The target is an HTH crp-type domain-containing protein from Eubacteriales.

Target sequence: MLNIVSMKNISLTQKIEFTSKRTTREKLLAYLATEAKKSGSSHFCIPFNRQELADYLSVERSAMSAELSKLRDDGVLKFHKNQFDLL

Starting minibinder sequence: SVKEAIELFKKYEKEFLELIKKGDEKALDELRKKAFEEFRKAGPLSKLIYYIAFGQSGKEILKERKKLSEEEIVKRFERHYNFGIEILKQLQ

All structures here are computed rather than measured, so read every effect on binding as a prediction.

Is the candidate with I to L at binder position 87 worth synthesizing for tighter binding? Yes, it is predicted to bind better. In the binder's fourth helix, I87 rests against target A30, while leucine reaches target L29 as well. Binder I52 also gains contact with target L71, and binder R79 no longer sits near the like-charged target R22. Leucine branches farther from the backbone, which may fit this nonpolar patch better. This candidate becomes the baseline.

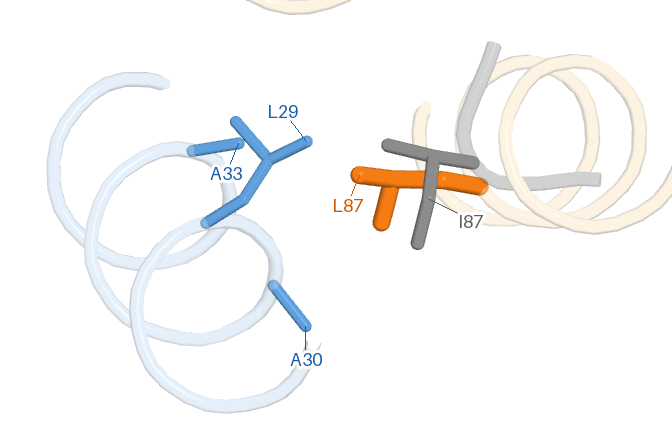
I to L at position 87, with the old side chain gray, the new one orange, and target L29, A30 and A33 blue. Dashes in these pictures mark polar contacts in a single prediction; the text follows the consensus of the predictions, so the two can differ.

With E to A at position 60 and F to G at position 83, does the binder still hold on as well? No, its predicted hold is far weaker. In the baseline, third-helix E60 forms a salt bridge with target R25, and fourth-helix F83 lies against target R22, E26 and L29. The candidate cannot be placed reliably on the target. Losing the charge, the aromatic ring or both could be responsible, and neither mutation is kept.

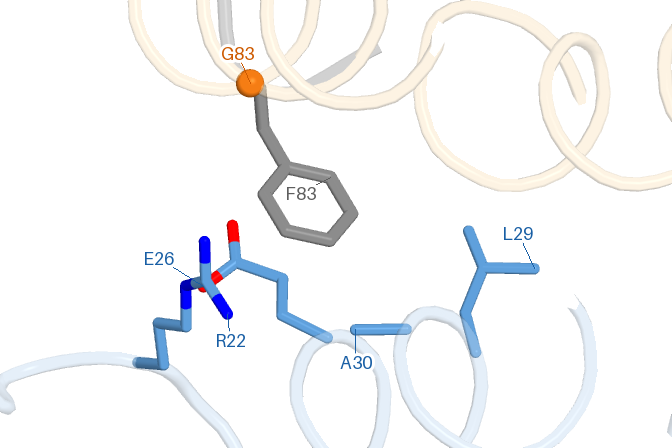
F to G at position 83, overlaid on the baseline pose with target R22, E26, L29 and A30.

Does E to K at position 71 make the binder less sticky toward the target? No, it is predicted to be about equally sticky. This fourth-helix position makes no lasting target contact with either side chain, which probably explains why reversing its charge matters little. The baseline stays.

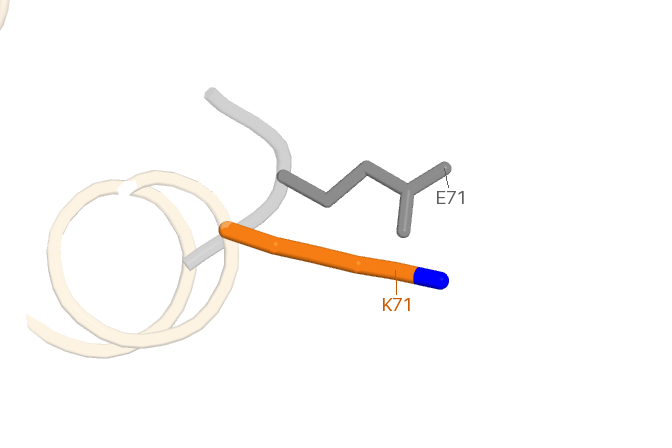
E to K at position 71, with no target residue near enough to draw.

Is L to E at position 45 worth making if the goal is a tighter complex? Probably not, as predicted binding is about unchanged. In the third helix, L45 touches target A33 and L86. Glutamate keeps the A33 contact and trades L86 for packing and a salt bridge with target K37. Elsewhere, contacts appear with target L32, A33 and T34, while binder Q56 loses a hydrogen bond to target R25. The gains and losses may cancel, and the baseline keeps leucine.

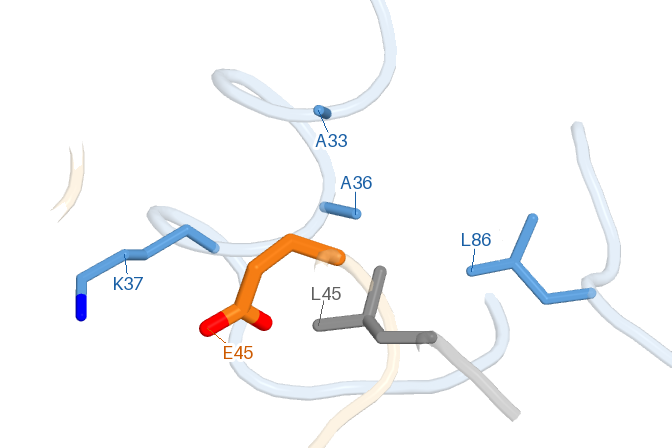
L to E at position 45, with target A33, A36, K37 and L86.

Does the candidate with K to L at position 47 and Y to W at position 50 grip as well as the baseline? Yes, and it is predicted to grip better. Both positions lie in the third helix. Binder K47 hydrogen-bonds to the backbone of target L87, whereas leucine settles against target V76, a reasonable nonpolar match. Neither aromatic residue at position 50 makes a steady target contact at this stage, and binder S57 gains a hydrogen bond to target R25. The mutations' contributions cannot be separated, and both enter the baseline.

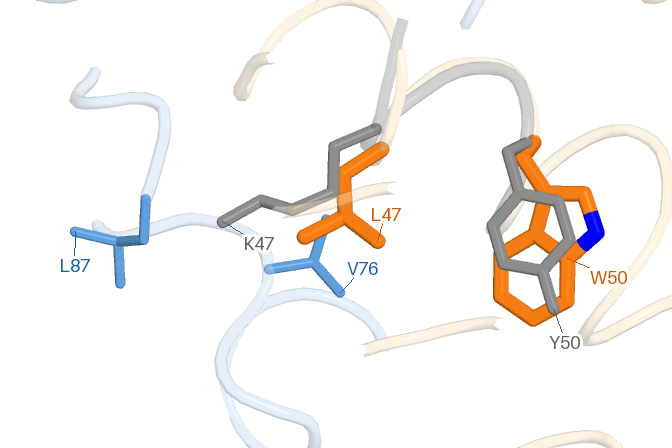
K to L at position 47 and Y to W at position 50, with target V76 and L87.

Is the binder less sticky with Q to Y at position 56? Yes, it is predicted to stick less well. In the third helix, Q56 only grazes target R25 and K70, while tyrosine presses against both. The added contact does not explain the loss, though a long aromatic side chain may fit poorly among these charged residues. The mutation is dropped.

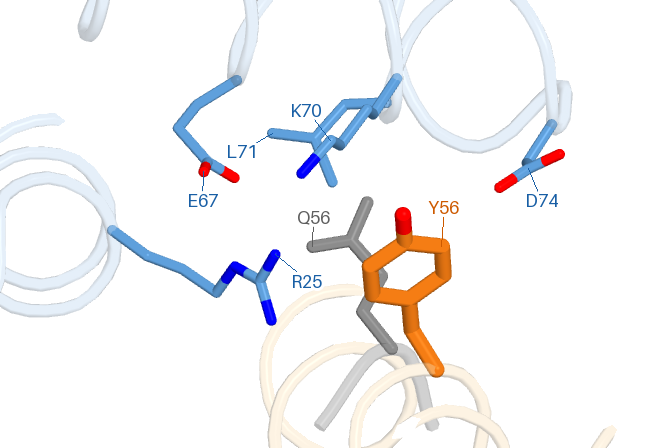
Q to Y at position 56, with target R25, E67, K70, L71 and D74.

Would R to Y at position 40 be worth synthesizing for higher affinity? No, it is expected to bind far worse. R40, in the binder's second helix, only brushes target L87, yet the tyrosine candidate has no dependable bound arrangement. So slight a contact does not account for so large an effect. Arginine stays in the baseline.

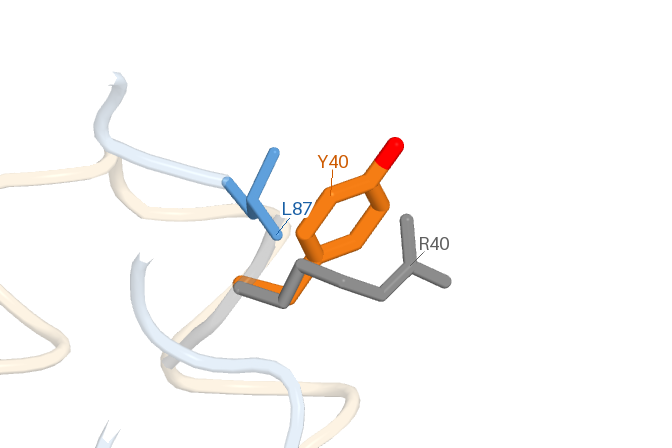
R to Y at position 40, overlaid on the baseline pose with target L87.

Does the binder keep its hold with L to G at position 48? No, the modeled hold is much weaker. L48 extends from the third helix onto target L29, and with glycine the binder's placement becomes uncertain. Removing the side chain probably leaves a gap in the hydrophobic interface, and glycine may also loosen the helix. The baseline is unchanged.

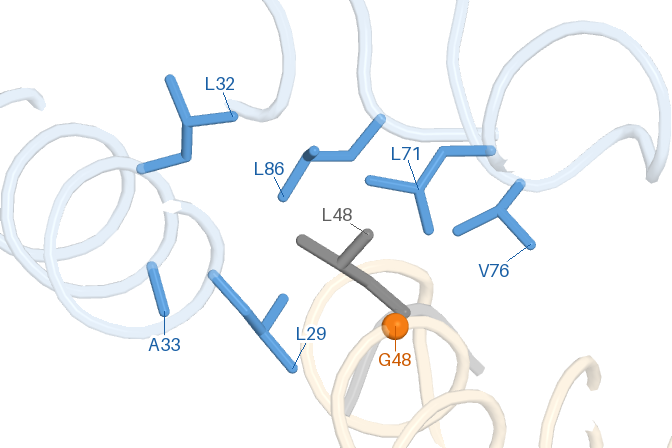
L to G at position 48, with target L29, L32, A33, L71, V76 and L86.

Do R to I at position 40 and S to D at position 57 make the binder less sticky? Yes, it is predicted to be far less sticky. Isoleucine loses arginine's faint contact with target L87. In the third helix, aspartate replaces serine's hydrogen bond to target R25 with a salt bridge, but it also lies near the negatively charged target E26, and the binder shifts on the target. Charge repulsion, the loss of R40 or both may be to blame. Neither mutation is carried forward.

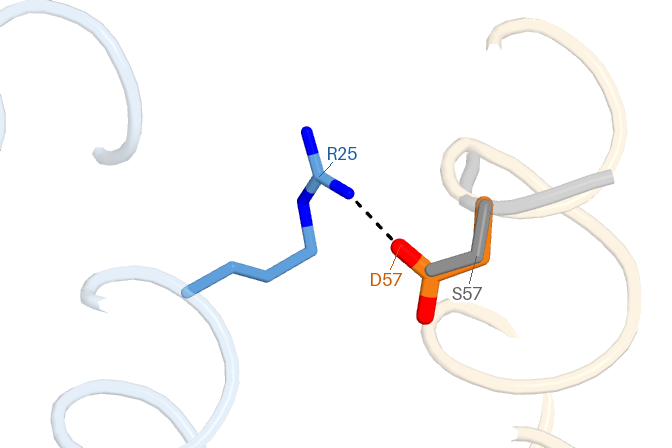
S to D at position 57, with target R25.

Is the candidate with P to K at position 44 and L to E at position 48 worth making? No, its computed binding is far worse. In the baseline, these third-helix residues make nonpolar contacts, P44 with target L86 and L48 with target L29. The candidate yields no trustworthy complex. Burying charges against that surface is probably costly, and glycine has already shown position 48 to be sensitive, but each mutation's share is unknown. The baseline stands.

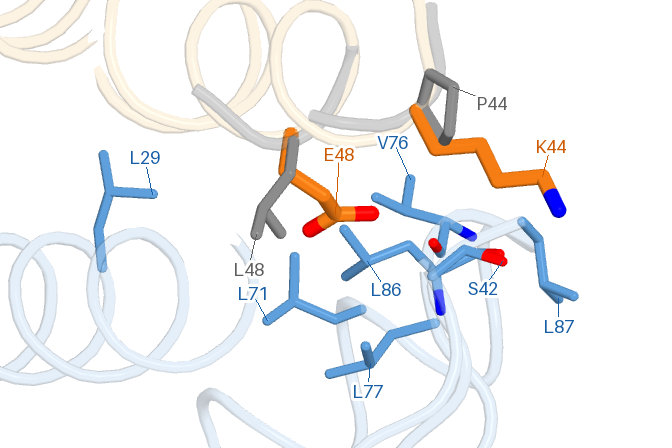
P to K at position 44 and L to E at position 48, overlaid on the baseline pose with target L29, S42, L71, V76, L77, L86 and L87.

With I to S at position 52, does the binder hold on as well as before? Yes, and the prediction is that it holds better. Third-helix I52 lies against target R25 and L29, while serine only skims L29. Binder L48 gains contact with target L86, and binder Q92 gains a backbone hydrogen bond to target K37. Meanwhile, binder Y51 loses its packing with target D74, and binder S57 its hydrogen bond to target R25. A smaller side chain may let the surrounding interface settle more comfortably. This candidate is the new baseline.

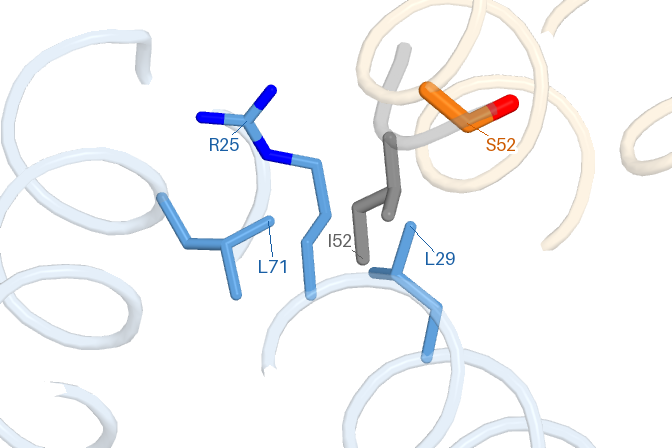
I to S at position 52, with target R25, L29 and L71.

Does Q to W at position 92 cost the binder any stickiness? Yes, it is predicted to be less sticky. Q92, at the binder's tail, makes a backbone hydrogen bond to target K37, which tryptophan hardly contacts. Binder Y51 also loses a hydrogen bond to target E67. These losses may outweigh the new packing of binder L45 and Y51 against target K37 and D74, respectively. Glutamine is retained.

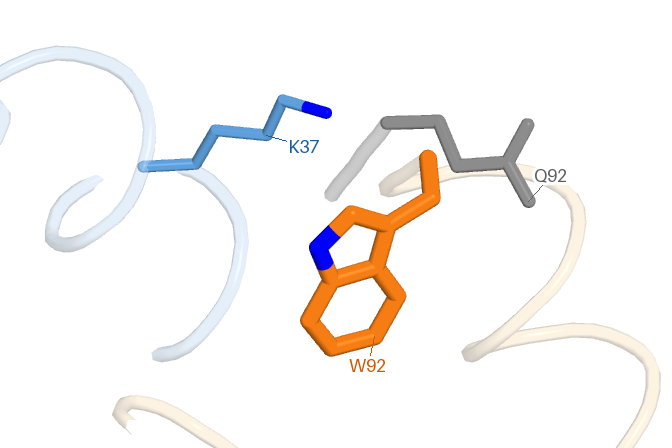
Q to W at position 92, with target K37.

Is Q to N at position 90 worth synthesizing for a tighter fit? Probably not, since computed binding is about the same. Fourth-helix Q90 lightly touches target K37, while the shorter asparagine meets target L12. Binder F83 and L87 add contacts with target I16 and L12, respectively, but these bring no evident benefit. The baseline remains as it is.

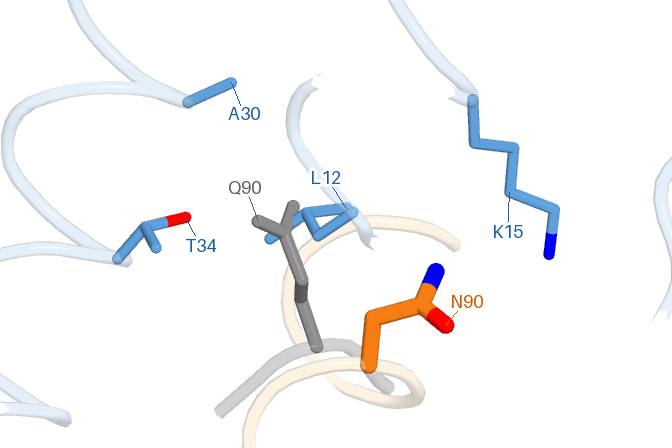
Q to N at position 90, with target L12, K15, A30 and T34.

Does the candidate with S to A at position 57 still hold the target as well? Yes, about as well, according to the prediction. In this baseline, S57 has only glancing contact with target R25, and alanine has no consistent partner, so the hydroxyl seems to contribute little. Binder L45 also parts from target L86, and binder W50 from target D74, at no apparent cost. Serine stays.

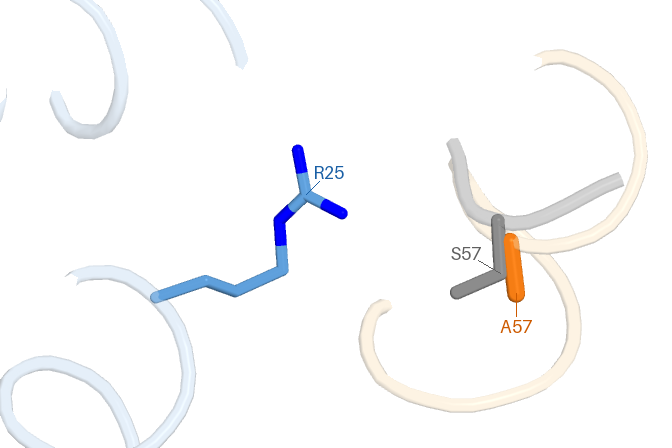
S to A at position 57, with target R25.

Does the binder become less sticky with E to P at position 60? Yes, it is expected to stick less well. Binder E60 forms salt bridges with target R25 and K70, despite lying near the like-charged target E67, whereas proline scarcely reaches R25. The salt bridge from binder R32 to target D74 also disappears, and packing is reshuffled elsewhere. The lost charge pairing is a likely cause, and proline may also strain the helix. The mutation is not kept.

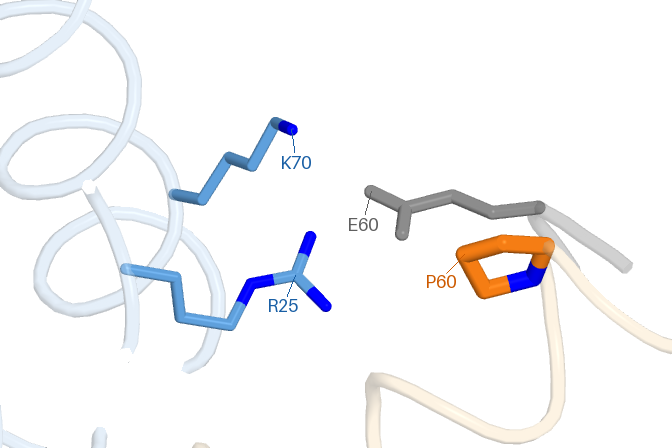
E to P at position 60, with target R25 and K70.

Is Q to H at position 56 worth synthesizing for tighter binding? Yes, it is predicted to bind far better. In the current baseline, Q56 lies against target R25 and K70 and hydrogen-bonds to target D74. Histidine keeps that bond and the K70 contact, and leans on D74 in place of R25. Binder L45, W50 and Y51 lose contact with target L86, D74 and V76, respectively. A compact polar ring may suit this site better than flexible glutamine or longer tyrosine, although tyrosine is judged on an earlier baseline and the contacts do not explain the size of the gain. The mutation is kept.

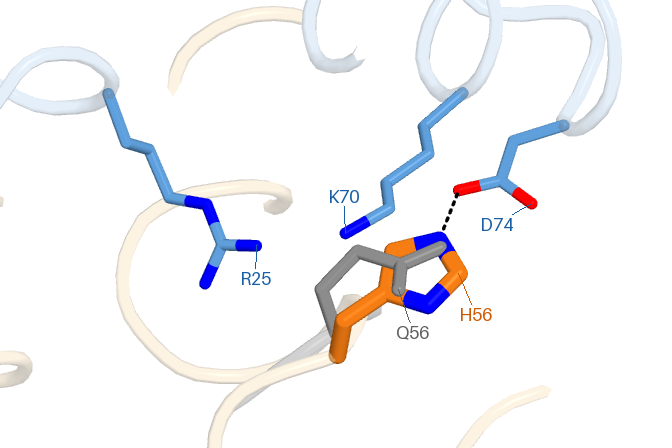
Q to H at position 56, with target R25, K70 and D74.

This candidate is the best overall, with a confidently modeled interface and far better predicted binding than the starting design. It carries K to L at position 47, Y to W at position 50, I to S at position 52, Q to H at position 56 and I to L at position 87.

Final sequence: SVKEAIELFKKYEKEFLELIKKGDEKALDELRKKAFEEFRKAGPLSLLIWYSAFGHSGKEILKERKKLSEEEIVKRFERHYNFGIELLKQLQ

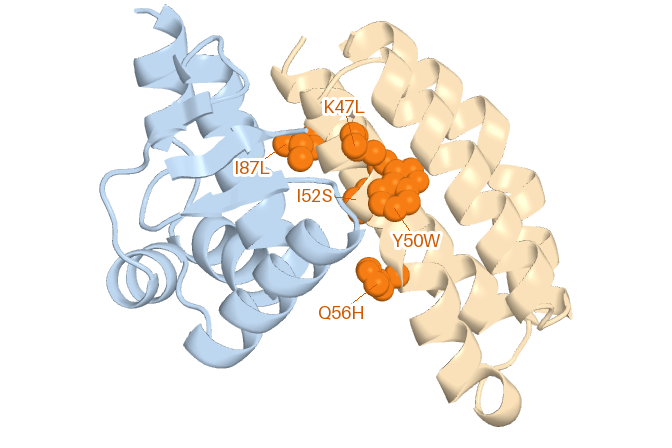
The whole final complex, with the target pale blue, the binder pale orange and the side chains that differ from the start as orange spheres.

The predictions favor a binder that covers the target's nonpolar patch with hydrophobic side chains. Binder L48 is central, contacting target L29, L32, A33, V76 and L86. Around it, binder P44 meets target L86, binder L47 and W50 cover target V76, and binder Y51 lies against target L29 and L71 while hydrogen-bonding to target E67. The fourth helix adds aromatic F83 against target R22, E26 and L29, with leucines at positions 87 and 91 over target A30 and A33.

At the charged rim, the predictions favor complementary polar residues: histidine at position 56 for target K70 and D74, and glutamate at 60 for target R25 and K70. Binder R32 and R79 pair with target D74 and E26, though neither is tested by mutation. Serine is preferred to isoleucine at binder position 52, and R40 is best retained despite its unclear role. Positions 45, 57, 71 and 90 tolerate the single mutations tried.

The predictions argue against glycine at binder position 48, proline at 60, tyrosine at 40 or 56, and tryptophan at 92. On the evidence of paired mutations only, they also discourage charges at 44 and 48, aspartate at 57, and removal of the ring at 83.